The target is a Regulator of ribonuclease activity B domain-containing protein from the Bacteroidota/Chlorobiota group.

Target sequence: MDYNKRLLRELNARVLELININGNDYESKPIRFHFYSKDENQATNLSIELYEMGGKIKPVVKFEDRWSIVAEFNNIQIEKNDIDNFTDVMVSLAEEFDCSYDGWETEM

Starting nanobody, numbered sequentially along the chain: QVQLVESGGGLVQAGGSLRLSCAASGFEISRSSMAWYRQAPGKEREWVAAIFKRATSAKYADSVKGRFTISRDNAKNTVYLQMNSLKPEDTAVYYCYVFGGQGYWGQGTQVTVSA

Computed backbone of the complex, before any changes:
């Protein structure tokens, strides 16, 4: 496992720990993945792909010098293995569209 | 009803090749993003390769780049994983997955690579 994948695993584990510390039942909560891009066309293309993958897409908006993409999924189990597997795909998907993956969150 | 059925696994010597198939029913693979995952004994399931609906290229985990190729045959509604230059570390159960409003896993097919 390379350094970047190890870091991703560590961040996923930390977010999951924070959810558990708050005592939340998270197994049915939506998960939102965050991305950004300096290219509006690529941000739009990524948002369309995420929509077709089953995501609910918030409006793509410009903030400072980049475009923000947020996709919400309701079909992912909030547990380490499923999160790790899905975030691996999200990183690779972002790279395909020359976008950057920026993490995930869920309601508390 | 969505179903994914993997086949083509087996025992192969290191350096050999296998082609896995994932036959899909209940949806059209041409309109879907799909992936292969694998799980070795005692390890967590890991992503291997993906083919995205709108992307022009497939994506691969670093451990398999240059050796594995994901492809699809829309006429047969089937996704393939061509695995070349196999190593003992590739020994695992391989699973097909489809993204969507409700994602679906196949049952898996065993690949065993002997030294």
């Amino acid at each position: 496992m390379d350094y970047n994948k190890r870091l991703l695993r560590e961040l996923n584990a930390r977010v999951l720990e924070l959810i558990n510390i708050n005592g939340n039942d998270y197994e049915s909560k939506p998960i939102r993945f965050h991305f950004y891009s300096k290219d509006e066309n690529q941000a739009t293309n990524l948002s369309i792909e995420l929509y077709e993958m089953g995501g609910k897409i918030k409006p793509v908006v410009k903030f400072e010098d980049r475009w923000s993409i947020v996709a919400e999924f309701n079909n992912i189990q909030i547990e380490k293995n499923d999160i790790d597997n899905f975030t691996d795909v999200m990183v690779s998907l972002a790279e395909e569209f020359d976008c950057s993956y920026d993490g995930w969150e869920t309601e508390m | 009803q969505v179903q994914l059925v993997e086949s083509g696994g087996g025992l192969v010597q290191a350096g050999g090749s296998l082609r896995l198939s994932c036959a899909a029913s209940g949806f059209e693979i041409s309109r879907s993003s799909m992936a292969w995952y694998r799980q070795a004994p005692g390890k967590e399931r890991e992503w291997v390769a993906a083919i995205f609906k709108r992307a022009t290229s497939a994506k691969y985990a670093d451990s398999v780049k240059g050796r594995f190729t994901i492809s699809r045959d829309n006429a047969k509604n089937t996704v393939y994983l061509q695995m070349n230059s196999l190593k003992p570390e590739d020994t695992a159960v391989y699973y097909c997955y489809v993204f969507g409003g409700q994602g679906y896993w196949g049952q898996g097919t065993q690949v065993t690579v002997s030294a």

All structures and binding outcomes here come from prediction, and none has been measured.

The first mutant combines K53→Y in the nanobody's CDR2 with G100→V and G101→S in CDR3. K53 forms a salt bridge with target E52 and a backbone hydrogen bond to E49. Both glycines hydrogen-bond through their backbones to target N75, and G100 also pairs with the main chain of M53. The predicted affinity declines from that of the running best, which is still the starting design. The mutant has no reliable placement on the target. Side chains may crowd the close approach of CDR3, but the three mutations cannot be separated.

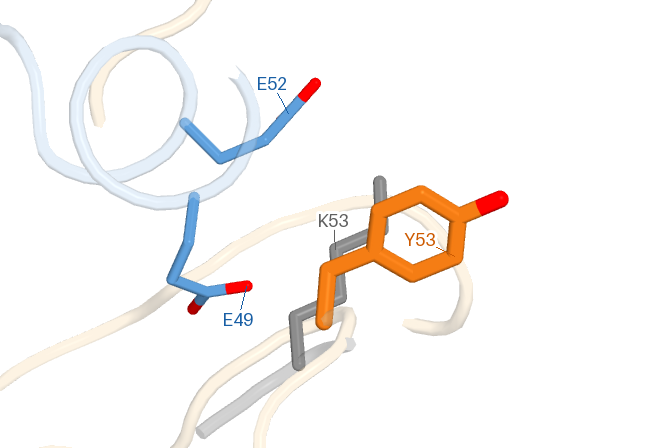
K53→Y beside target E49 and E52, with the old side chain in gray, the new one in orange and target residues in blue. Each close-up shows one of several predicted models, with close polar atoms joined by dashes; a bond that most other predictions lack is treated as absent in the text.

Next come S33→R in CDR1 and R54→N in CDR2. S33 hydrogen-bonds to target E49, while R54 lies against I48, E49 and E52 and forms a salt bridge with E52. With both applied, predicted binding is reduced, and no convincing complex emerges. Asparagine lacks arginine's reach and charge, and an arginine at 33 may not fit where a serine sat.

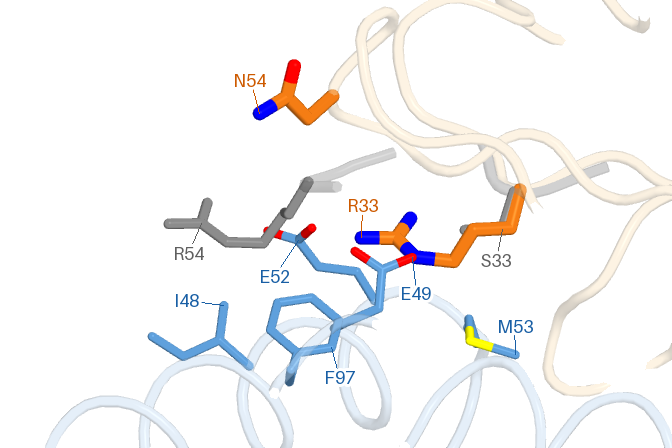
R54→N and S33→R, laid onto the earlier design's pose, near target I48, E49, E52, M53 and F97.

S57→T in CDR2 is tried with G100→T and Q102→D in CDR3. S57 hydrogen-bonds to target E96, G100 makes its backbone bonds to M53 and N75, and Q102 only grazes N75. This mutant is predicted to perform worse than the running best. Its pose is too uncertain to read, though an added carboxylate could be unwelcome on so acidic a target.

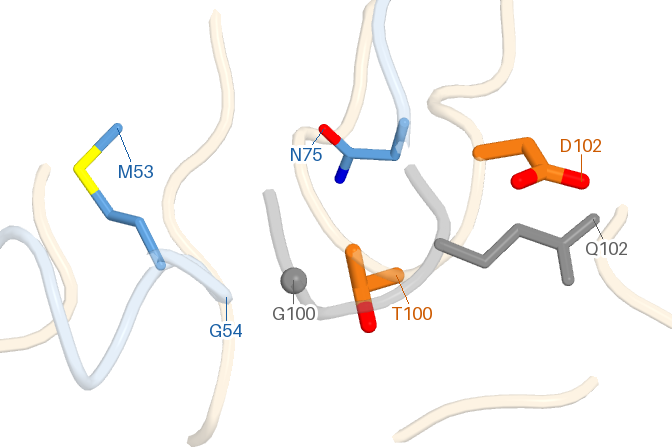
G100→T and Q102→D near target M53, G54 and N75.

A55→G removes a CDR2 methyl group that rests on target E96. The computed affinity comes out higher, and this mutant becomes the running best. G55 only brushes target E96 and F97, but nearby S57 gains a backbone hydrogen bond to E96, while framework E44 loses its salt bridge to target K80. Glycine probably lets the loop settle into a better position around E96.

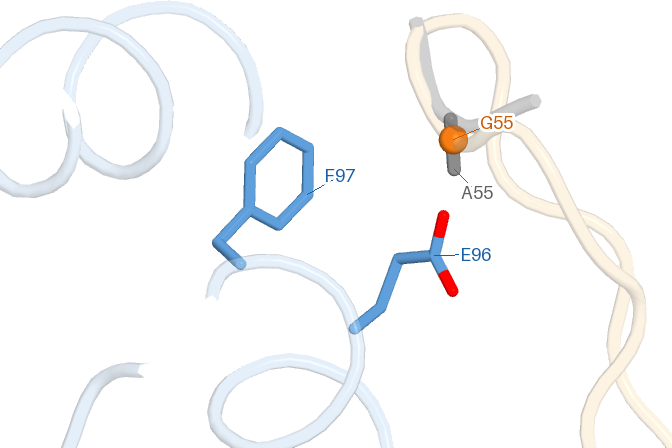
A55→G beside target E96 and F97.

On that background, S57→T is tested alone, at a serine that now holds target E96 through both backbone and side chain. The prediction shows no real departure from the running best, so serine stays. Threonine keeps the hydroxyl and makes the same hydrogen bonds, and its methyl appears to add nothing.

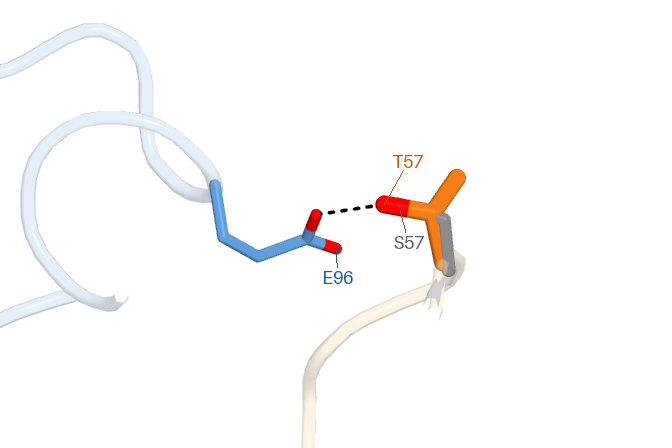
S57→T beside target E96.

The next mutant carries G55→V, S57→E and, in CDR3, G103→Y. G55 lightly touches target E96 and F97, S57 is bonded to E96, and G103 just reaches N75. With these applied, binding is expected to weaken, and the model finds no dependable pose. Glutamate at 57 would put like charge against E96, and valine could undo the freedom gained at 55, but neither is isolated here.

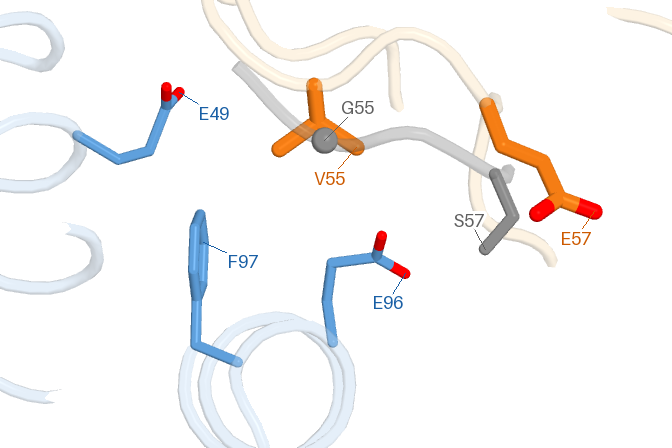
G55→V and S57→E near target E49, E96 and F97.

K53→A is paired with G101→E. The lysine lies along target E52, forms a salt bridge with it and bonds through its backbone to E49, while G101 has a backbone bond to N75. The pair is predicted to outperform the running best and is carried forward. A53 keeps only the bond to E49, and E101 skims target M53, G54 and N75. Nanobody G100 also loses its bond to N75, while framework E44 moves away from the like charge of target D84 and settles against N81. That relief may help, but the local contacts do not explain the gain, and neither mutation can claim it alone.

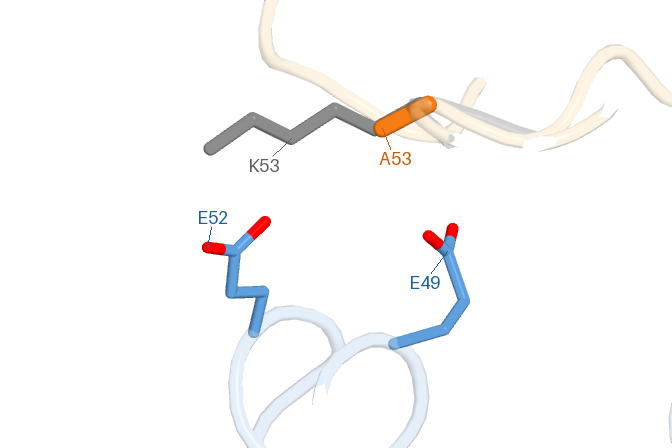
K53→A beside target E49 and E52.

S57→T returns on the new background, where the serine is still hydrogen-bonded to target E96. The modelled affinity is about the same as that of the running best, and the mutation is not kept. The bonds to E96 are preserved, so either small hydroxyl side chain seems to serve.

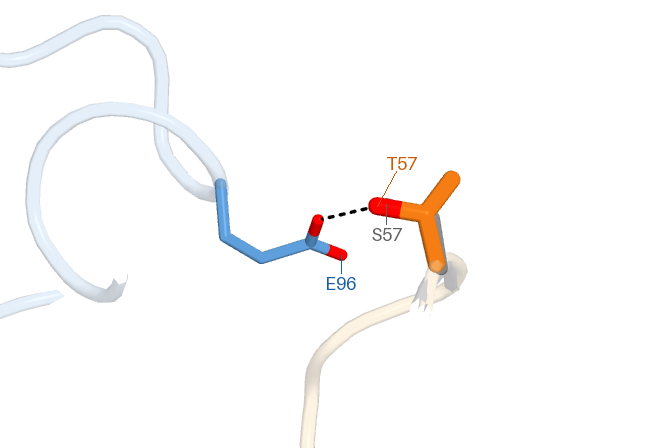
S57→T next to target E96.

S57→N, K59→E and E101→N come together. Besides the S57 bonds to target E96, this touches CDR2's K59, which lies on S92 and E96 and forms a salt bridge with E96, and E101, which is marginal to the interface. Predicted affinity falls far below the running best, with no trustworthy pose. The charge reversal at 59 is the natural suspect, since it would turn attraction to E96 into repulsion, though the other mutations may contribute.

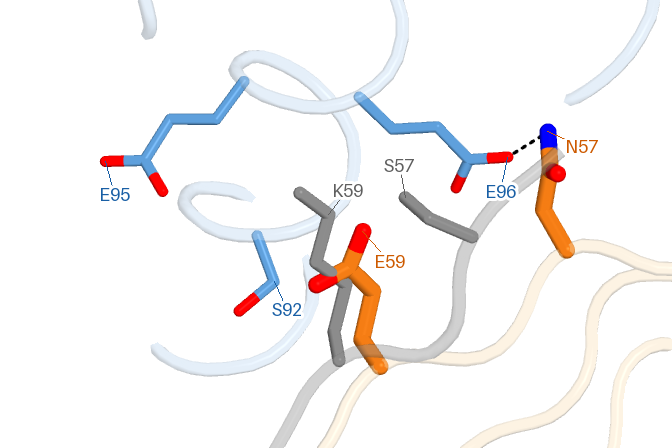
K59→E and S57→N near target S92, E95 and E96.

F99→I alters the CDR3 ring that sits on target M53, F86 and V89. With this one mutation, predicted binding is greatly reduced, and the nanobody no longer docks convincingly. Isoleucine is hydrophobic too, but it is shorter and β-branched, so this patch probably needs the reach and flat face of the ring.

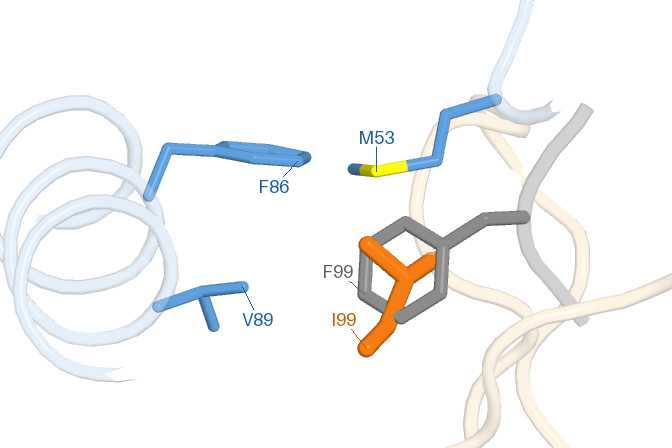
F99→I against target M53, F86 and V89.

G100→L changes the neighboring residue, whose main chain hydrogen-bonds to that of target M53. The mutant is computed to perform far worse than the running best and has no well-defined pose. A main-chain pairing brings the two proteins very close, and there is probably no room for something as large as leucine.

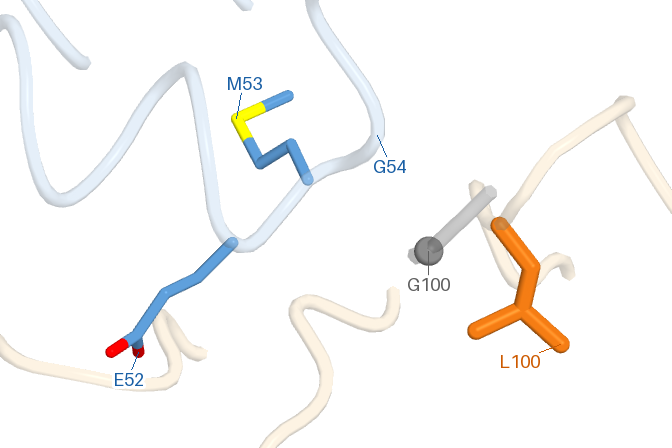
G100→L near target E52, M53 and G54.

A53→P replaces a CDR2 residue whose contribution is a backbone hydrogen bond to target E49. Predicted affinity is lower than that of the running best. P53 rests against E49 but no longer bonds to it, as expected of a residue without an amide hydrogen. Nanobody R54 packs more against target E49 and E52, and G100 regains its bond to N75, but these apparently do not make up for the loss.

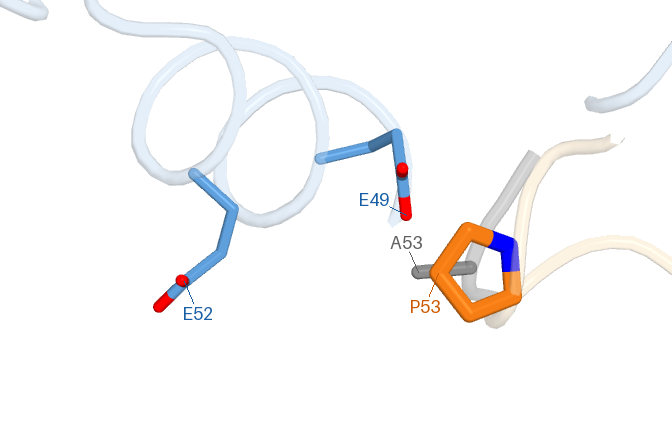
A53→P beside target E49 and E52.

G55→D and K59→H are both in CDR2, where G55 brushes target E96 and F97, and K59 lies across S92 and E96 with its salt bridge to the latter. The prediction is a decline from the running best. D55 finds no stable partner, and H59 touches E96 without the salt bridge or the S92 contact. Other contacts shuffle, with nanobody F52 shifting from target E96 toward E49 and R45 losing its backbone bond to N81. Removing a positive charge while adding a negative one probably suits this acidic surface poorly.

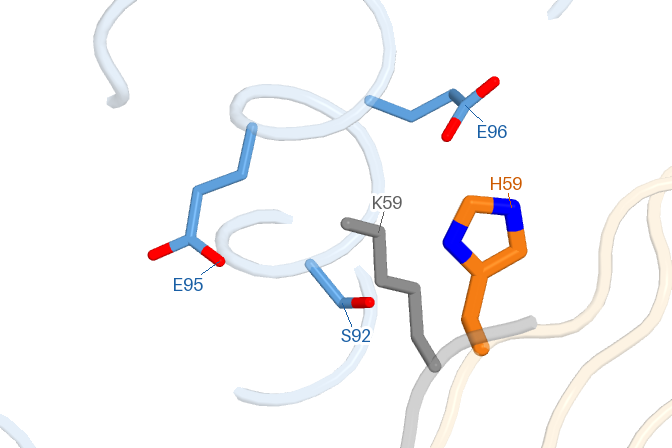
K59→H near target S92, E95 and E96.

The following mutant has F52→M, R54→G and E101→S. F52 in CDR2 covers target M53, V89, S92, L93 and E96. R54 lies on I48 and F97 and forms salt bridges with E49 and E52, whereas E101 makes only glancing contact. With these applied, modelled binding drops sharply, and no credible complex forms. Losing the ring and the arginine together probably strips away much of CDR2's hold.

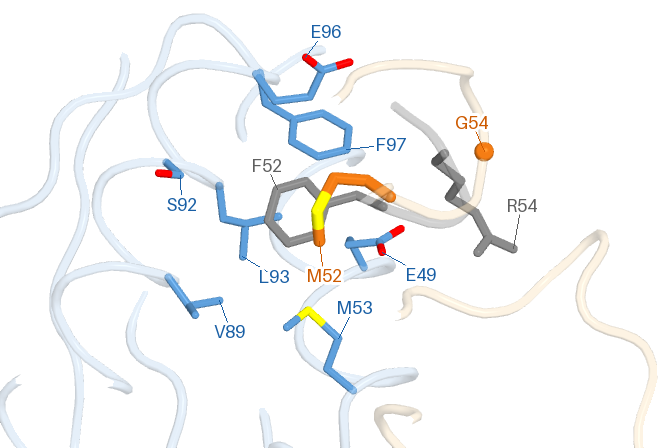
F52→M and R54→G, laid onto the earlier design's pose, near target E49, M53, V89, L93 and F97.

F52→T, R54→P and G55→F rework the same stretch, including the ring on target M53, V89 and L93, the arginine's backbone bond to E49, and the glycine beside E96 and F97. This mutant is predicted to perform far worse than the running best, and its placement is unresolved. Threonine would cover little of the hydrophobic patch, proline cannot donate a backbone bond, and phenylalanine may crowd the loop, so any of them could be responsible.

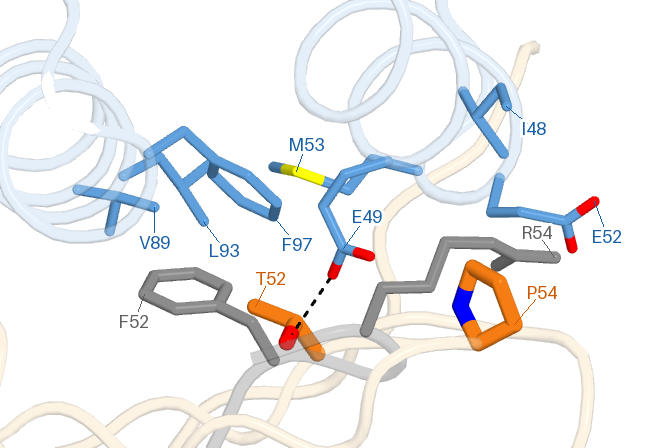
F52→T and R54→P near target I48, E49, E52, M53, V89 and L93.

S33→A is combined with T56→R and S57→T. S33 hydrogen-bonds to target E49 and touches M53, while T56 and S57 each bond to E96 through backbone and side chain. The computed affinity is higher, making this the running best. A33 keeps the M53 contact without the bond to E49, R56 keeps only its backbone bond to E96, and T57 behaves like the serine. Since S57→T was neutral alone, the gain more likely comes from 33 or 56. Alanine may suit the methionine, and arginine adds positive charge near an acidic helix, though it shows no salt bridge.

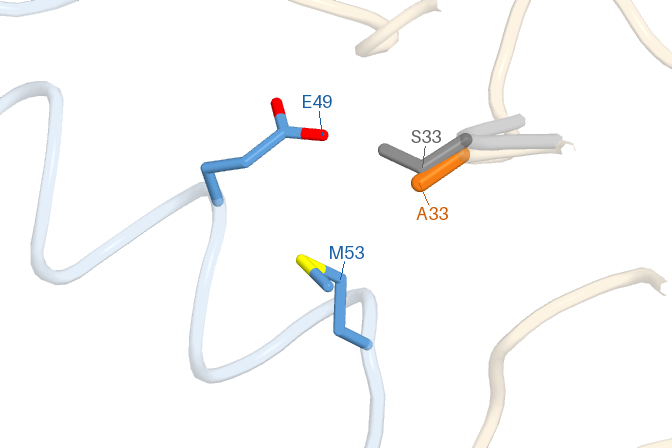
S33→A beside target E49 and M53.

G100→T and G103→H go into CDR3, where G100 pairs with the backbone of target M53 and G103 is in slight contact with N75. The predicted affinity shows a large decline from the running best, and no pose can be trusted. Replacing both glycines may distort the loop, but this mutant cannot say which matters more.

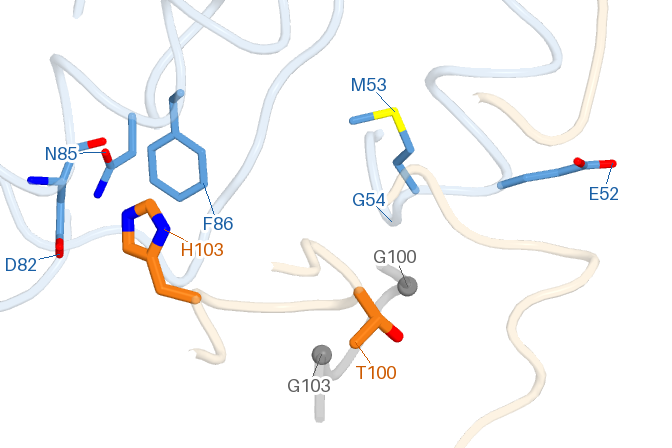
G100→T and G103→H near target E52, M53, G54, D82, N85 and F86.

A33→S is tried with G100→T, at the alanine resting on target M53 and the glycine bonded to its backbone. With both applied, predicted binding is roughly maintained, and the running best stands. S33 recovers its bond to target E49, T100 trades the M53 bond for a backbone bond to N75, and nanobody F52 picks up contact with S92. Threonine can therefore be accommodated at 100, at least alongside S33, which casts suspicion on G103→H in the previous mutant.

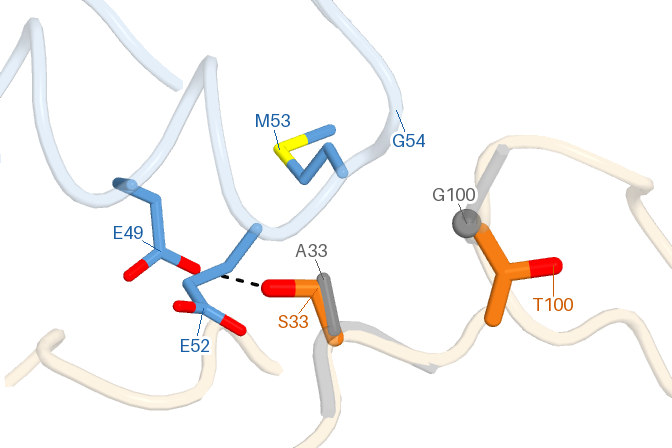
G100→T and A33→S near target E49, E52, M53 and G54.

The best design overall carries S33→A, K53→A, A55→G, T56→R, S57→T and G101→E. It is predicted to bind far better than the start, with moderate confidence in the modelled interface.

Final sequence: QVQLVESGGGLVQAGGSLRLSCAASGFEISRSAMAWYRQAPGKEREWVAAIFARGRTAKYADSVKGRFTISRDNAKNTVYLQMNSLKPEDTAVYYCYVFGEQGYWGQGTQVTVSA

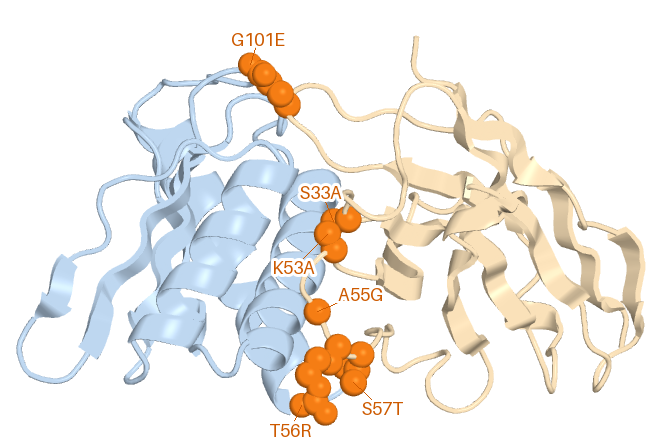
The whole final complex, with the target in pale blue, the nanobody in pale orange and side chains that differ from the start as orange spheres.

The predictions favor a binder that covers the target's hydrophobic patch of M53, F86, V89 and L93 with aromatic rings at 52 and 99, the case being clearest for F99. Framework Y37, R45 and W47, which were never varied, extend the interface over target N81, N85 and D88.

Around that patch, the target's acidic residues appear to want hydrogen-bond donors and well-placed positive charge. Target E49 takes backbone bonds from nanobody 53 and 54, with alanine sufficient at 53 and R54 also lying on I48 and F97. Target E96 takes a backbone bond from 56, where the best design has arginine, a serine or threonine hydroxyl from 57, and a salt bridge from K59, which also reaches E95.

Small residues are favored at the close approaches: alanine or serine at 33, glycine at 55, and glycine or, in the right setting, threonine at 100. The predictions argue against proline at 53, isoleucine at 99 and leucine at 100. Less firmly, because these came only in combinations, they also discourage replacing F52 or R54, adding bulk at 55 or 103, and placing acids at 55, 57 or 59, near target E96.